User: How does a nanobody grip a surface that mixes acidic side chains with exposed aromatic rings and backbone? My target is a blue (type 1) copper domain-containing protein from Gammaproteobacteria.

Target: MPNKSRARFITSIFILAFSFGVAQAGEHEIGMAGWEFNPAELTITAGETVVWYNDDDTNHDIAFEIEFENAPTLEKPHKVRSTKRYAMTFNQPGIYRYTCKIHRDYDMKGVIIVKEADK

Starting nanobody: QVQLAESGGGLVQAGGSLRLSCAASGRTSSIEKMGWFRQAPGKERDFVAGINLGTGKTYYADSVKGRFTITRDNYKNTLYLQMDSLKPEDTAVYYCKGVLKPPGSPRYDNVWGQGTLVTVSS

Predicted starting complex, target first:
Amino acid sequence: MPNKSRARFITSIFILAFSFGVAQAGEHEIGMAGWEFNPAELTITAGETVVWYNDDDTNHDIAFEIEFENAPTLEKPHKVRSTKRYAMTFNQPGIYRYTCKIHRDYDMKGVIIVKEADK
Amino acid sequence: QVQLAESGGGLVQAGGSLRLSCAASGRTSSIEKMGWFRQAPGKERDFVAGINLGTGKTYYADSVKGRFTITRDNYKNTLYLQMDSLKPEDTAVYYCKGVLKPPGSPRYDNVWGQGTLVTVSS
């Protein structure tokens, strides 16, 4: 539990009125299916969120090549079980390469390109 | 609305070869990727080989690289797995998998065949 202070307004609060599934502006999706990240290359603006969905019926993981914030690393990857998801917000411009370590990493890899908001 | 049917399994001696087939039928235009998995007794289903049908890129588990070859026949909607230099540890039920992207959906779907048994005797 990286941040217990949130009281976990977990979805519950918003859902009732209407749902906006909220993959709205500022949120981007990547599907983990068929041995690939879909898309494998994604460009976003600083401050935006990426959500990985495991659409496979096997486990995948996410591991970034460099350390930043609390991102999962090659030594401590984040496992995403089938049907589950994982989300990260990228606040700093840069190029963030990552892999699924479970699948011999070099074959299942992706990159998040984060641009400054004002261009 | 996609069906997959595997064939070609059987008993073979170590060092031998076998070719598996997976025929796809139904709404096959939604299939973006296809592949082979296997499940040995008491083990989980493991990835063997896959292909992205749009790009032609192929993928192999390390344990089968250089011995297995995945190919396709576009005209027959059929996926093949050529298995050479077979070893007893290749013994498993082999499953064909389709990865579908339904129009208008943000999510991928999976479809499986019923499996075909490969037994490699020593």

Reply: It has to complement the charges while covering the nonpolar patches. Here the binder's CDR3 meets target E29 and D55 to D57, while CDR1, CDR2 and framework residues surround target W35 and E36. Numbering is sequential along each chain, and substitutions always refer to the binder. Every structure and outcome here is a computed prediction, untested by experiment.

User: What happens in the first trial, with Y59F, V99A and P106A?

Reply: They are expected to hurt badly, leaving no reliable pose. In CDR2, phenylalanine lacks the hydroxyl for Y59's hydrogen bond to target E36. In CDR3, the alanines shrink side chains beside target G34 and E29. Any of these could matter.

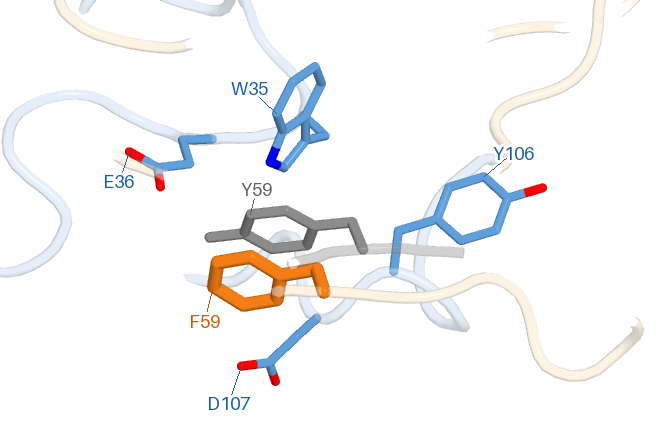
Y59F near target W35 and E36, with the old side chain gray, the new one orange and target residues blue. Only one of the repeated predictions is pictured each time, with dashes for its possible hydrogen bonds; only those that persist from model to model count as bonds in the text.

User: What about K57L and Y108T?

Reply: By the model, this variant is far less likely to bind. Binder K57 has no stable partner, but Y108 in CDR3 lies against target A33, N38 and D55. Threonine probably covers too little of that surface.

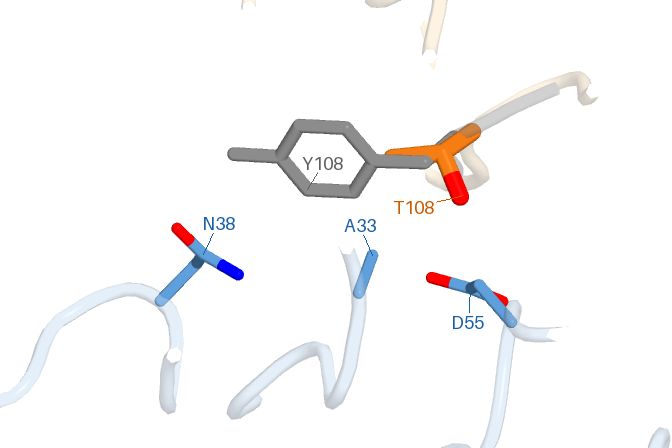
Y108T overlaid on the earlier pose, with target A33, N38 and D55.

User: And G50I with Y108N?

Reply: The pair is predicted to be very harmful. Asparagine replaces the broad ring with a small polar group, while isoleucine adds CDR2 bulk that may crowd target W35.

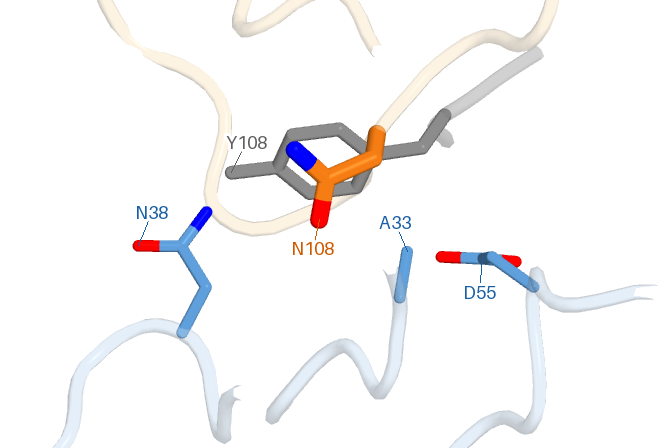
Y108N beside target A33, N38 and D55.

User: How do M34D and R107K fare?

Reply: They are expected to hurt greatly. Binder R107 forms salt bridges with target E29 and D55 and rests against Y53. Lysine keeps the charge but lacks the flat guanidinium group. M34D may also disturb the fold, since this CDR1 position usually faces the nanobody's core.

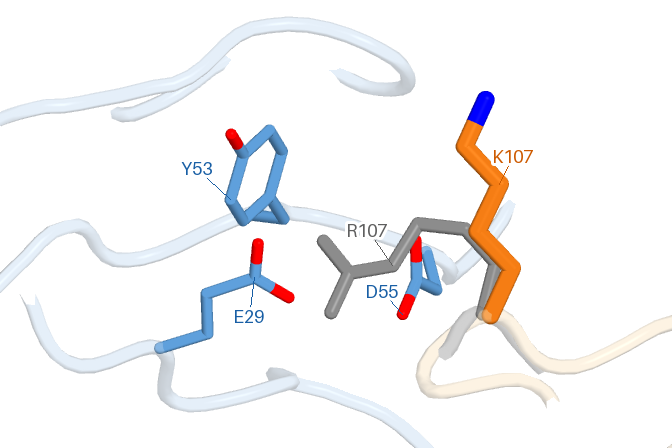
R107K overlaid on the earlier pose, with target E29, Y53 and D55.

User: What do Y59D and P106E do?

Reply: Binding becomes much less likely in the model. Both put acid near acid, by target E36 and E29 respectively, so repulsion is plausible. The ring against target W35 also goes.

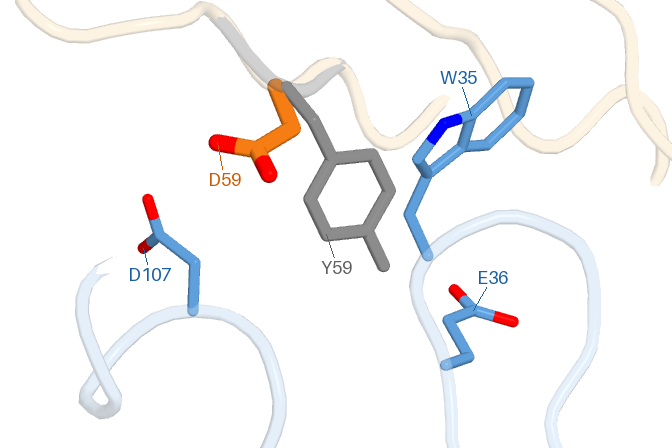
Y59D overlaid on the earlier pose, with target W35, E36 and D107.

User: What about K33R and N110K?

Reply: They are predicted to be strongly harmful. Binder K33 pairs with target E36 and hydrogen-bonds to N38 and the A33 backbone, while binder N110 bonds to target D55's backbone. Larger replacements may fit poorly despite their complementary charge.

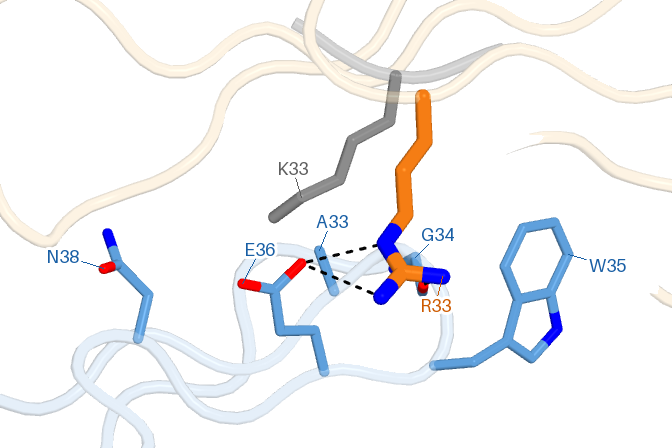
K33R among target A33, G34, W35, E36 and N38.

User: And G35S, Y59F and Y108R?

Reply: This trio is expected to hurt severely, with no dependable placement. Serine adds bulk near target W35, phenylalanine cannot hydrogen-bond to target E36, and flexible arginine replaces a well-seated ring. Their effects cannot be separated.

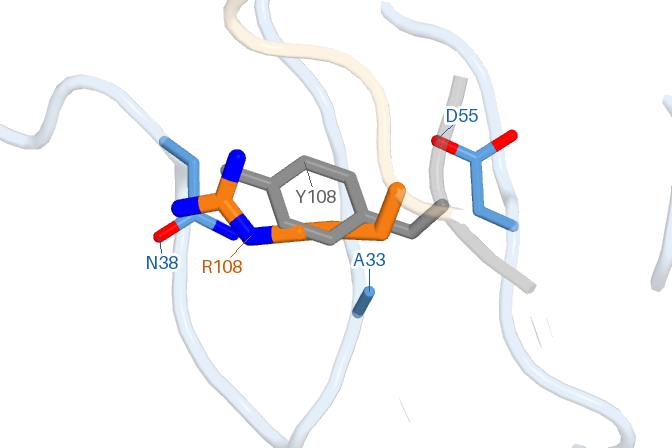
Y108R beside target A33, N38 and D55.

User: What comes of E32D and P106K?

Reply: They are predicted to be helpful, and this becomes the current lead. Binder P106 only grazes target E29, whereas lysine forms a salt bridge with it. In CDR1, D32 brushes target N38, where E32 has no stable contact. The bridge is a plausible contributor, though untested alone.

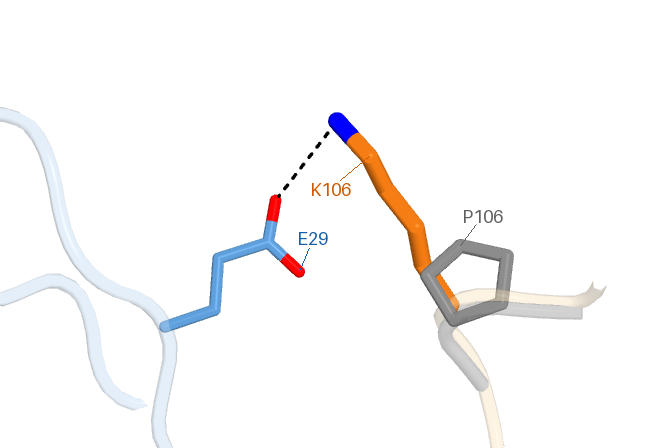
P106K beside target E29.

User: What if K33L and Y59I are added?

Reply: That is expected to hurt, so the current lead stays. Leucine touches target W35 and E36 but gives up lysine's bonds to E36 and N38. Isoleucine keeps contact with target Y106 but loses W35 and E36. Binder K57 gains a salt bridge to target D107, yet binder K106 and R107 lose theirs to target E29, and binder D32 sits near like-charged E36.

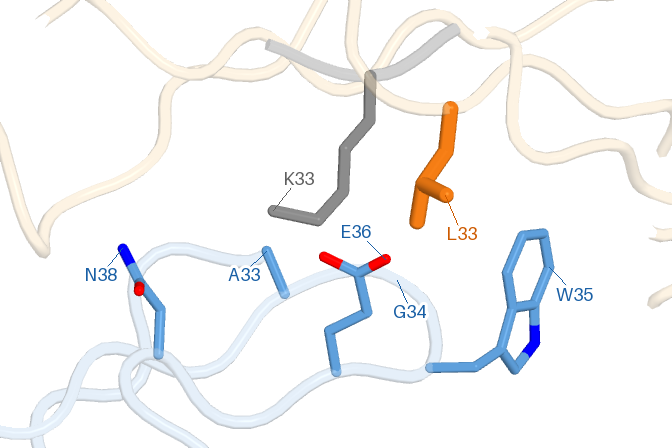
K33L among target A33, G34, W35, E36 and N38.

User: And K33L and Y59I together with K106P?

Reply: This design is more likely to bind, by the model, and becomes the current lead. The pose shifts, and both L33 and I59 now touch target W35. Binder P106 trades the salt bridge for close contact with target E29, and its backbone hydrogen-bonds to target N38 and G31's backbone. Binder Y108 also reaches G31, although binder F37 leaves W35 and R107 leaves E29.

Only the restored proline separates this from the previous trial, so it makes the difference in this setting, perhaps by shaping CDR3 to follow the target strand.

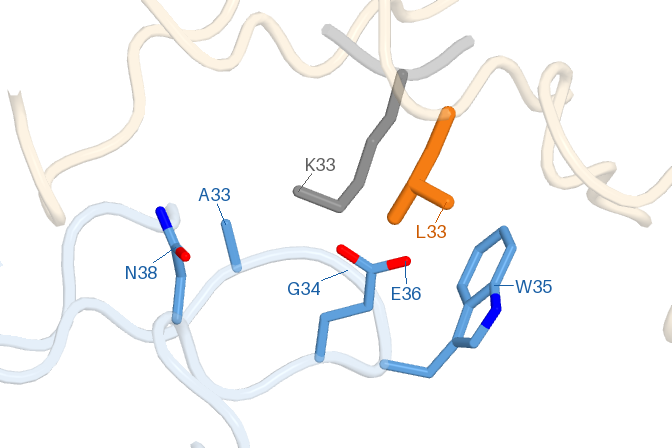
K33L with target A33, G34, W35, E36 and N38.

User: How about V99M and R107N?

Reply: A large loss in predicted binding follows. Asparagine cannot keep R107's salt bridge to target D55 and offers Y53 less surface, though it removes a like charge near target R6. Methionine may crowd target A33.

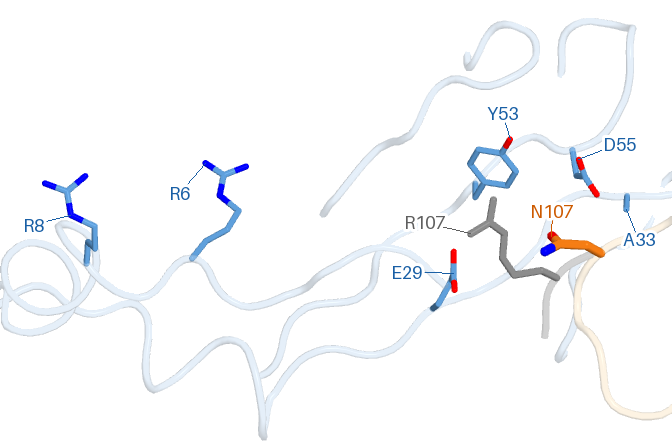
R107N with target R6, E29, Y53 and D55.

User: What about I51V, S105D and R107Y?

Reply: They are expected to do considerable harm. Tyrosine might lie against target Y53 but has no charge for D55. Binder I51 and S105 only skim target W35 and N38, so their contacts explain little.

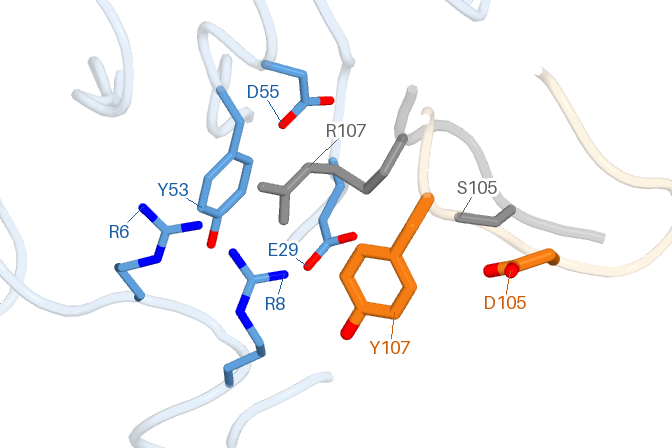
R107Y and S105D overlaid on the earlier pose, with target E29, Y53 and D55.

User: And I59L with P106I?

Reply: The model makes binding far less likely, although a pose survives. L59 keeps target W35 and Y106. Binder I106 touches target E29 and I30 but loses the backbone bond to G31, which may be costly. Binder L33 and F47 lose target E36 and Y106 respectively, and a new bridge from binder K101 to E36 does not compensate.

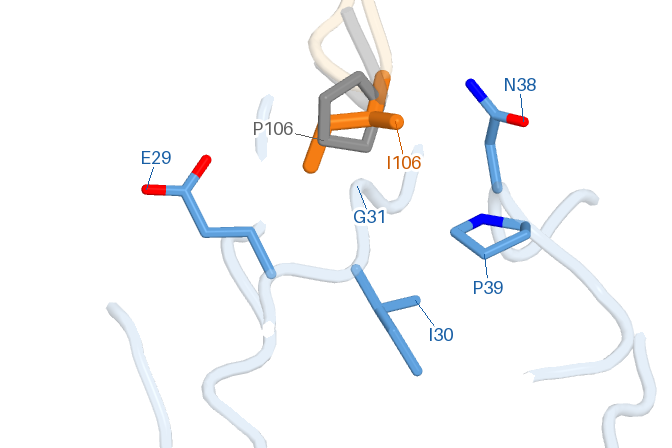
P106I beside target E29, I30, G31 and N38.

User: What do S105G and R107P do?

Reply: They are predicted to be very harmful. Proline removes the charge facing target D55 and constrains the backbone, while glycine near target N38 may loosen CDR3.

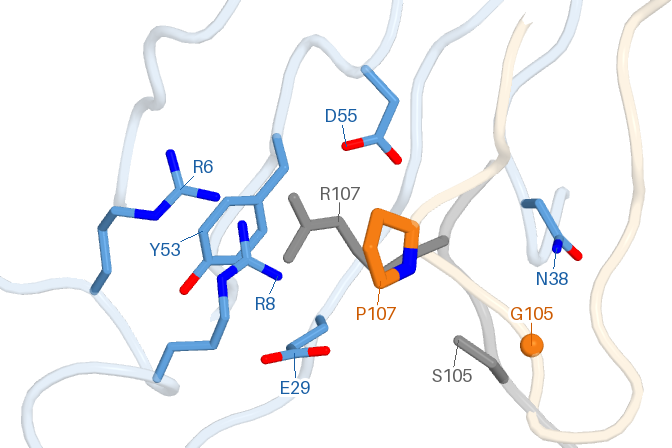
R107P and S105G overlaid on the earlier pose, with target N38, Y53 and D55.

User: How do I59L, P106A and Y108R fare?

Reply: They are expected to hurt badly. Leucine reshapes the side chain against target W35, and alanine relaxes the loop beside target G31. Arginine removes a ring that now spans target G31 to A33, N38 and D55, probably a substantial loss.

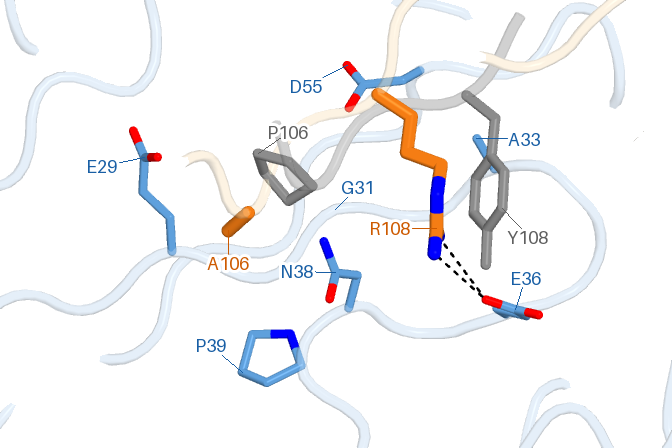
Y108R and P106A with target G31, A33, N38 and D55.

User: What about L33Y, K101S and N110H?

Reply: This variant is much less likely to bind, according to the model. Tyrosine may be too large beside target W35 and E36, serine may fall short of target N38, and histidine may disrupt the bond to target D55's backbone.

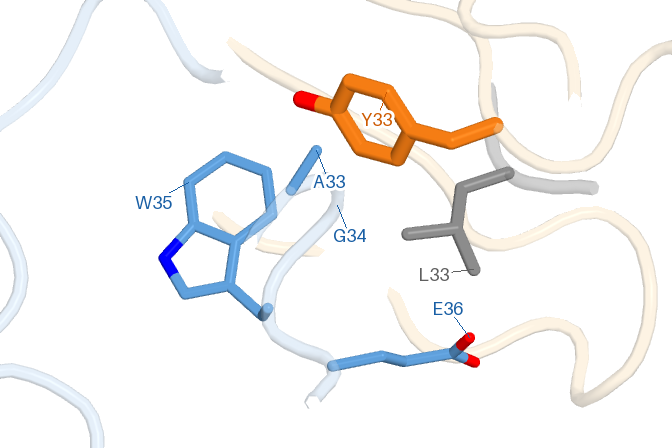
L33Y beside target W35 and E36.

User: And L33V with R107F?

Reply: The prediction is strongly harmful, with no settled pose. Valine has less reach toward target W35 and E36, and phenylalanine cannot form a salt bridge with target D55.

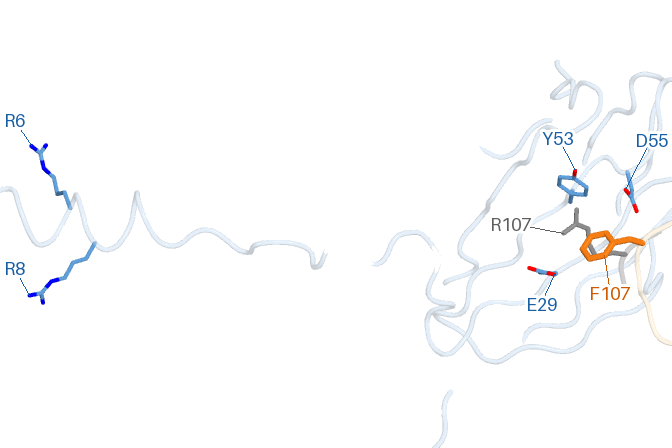
R107F with target R6, E29, Y53 and D55.

User: What happens with K57S and Y108F?

Reply: They are expected to help, giving a new current lead. F108 keeps the contacts with target G31, M32, A33, N38 and D55, including its backbone bond to D55. The hydrogen bond to target E36 goes, and E36 pairs with binder K101. Serine drops binder K57's faint contacts with target Y106 and D107. The hydroxyl at 108 looks dispensable, but neither substitution can take sole credit.

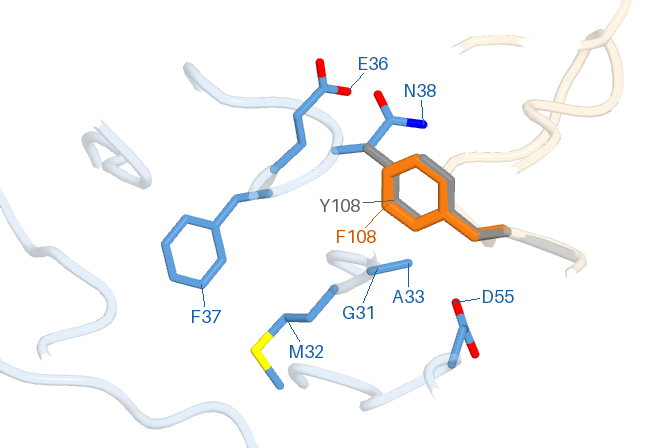
Y108F against target G31, M32, A33, N38 and D55.

User: Which design is best overall?

Reply: That one, carrying E32D, K33L, K57S, Y59I and Y108F. It is predicted to be far more likely to bind than the start, with a confidently modelled interface.

Final nanobody: QVQLAESGGGLVQAGGSLRLSCAASGRTSSIDLMGWFRQAPGKERDFVAGINLGTGSTIYADSVKGRFTITRDNYKNTLYLQMDSLKPEDTAVYYCKGVLKPPGSPRFDNVWGQGTLVTVSS

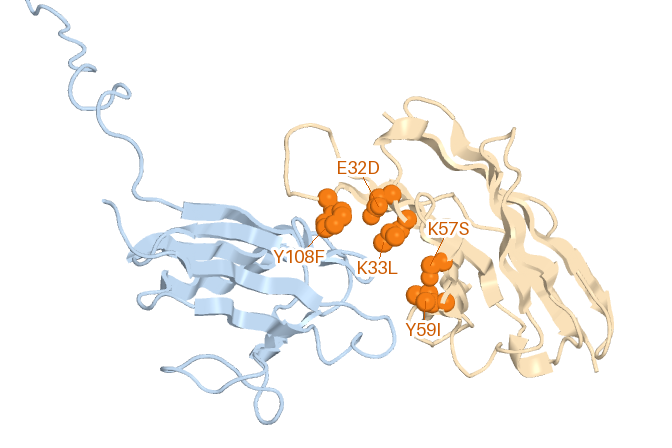
The final complex, with the target pale blue, the binder pale orange and side chains that differ from the start as orange spheres.

User: So what does this target want from a binder?

Reply: The predictions favor a CDR3 fitted along the target strand, with proline at 106 beside target G31, arginine at 107 against target Y53 and D55, and an aromatic ring at 108. Binder L33 and I59 give target W35 nonpolar cover, a pairing that helps with proline at 106 but not lysine. Around them, binder K97, N110 and W112 engage target D55 to D57, while binder N52 and K101 meet target E36.

The predictions argue against replacing binder R107, even with lysine, putting nonaromatic residues at 108, or adding acids at 59 and 106. Those substitutions all come with others, so each warning is an inference.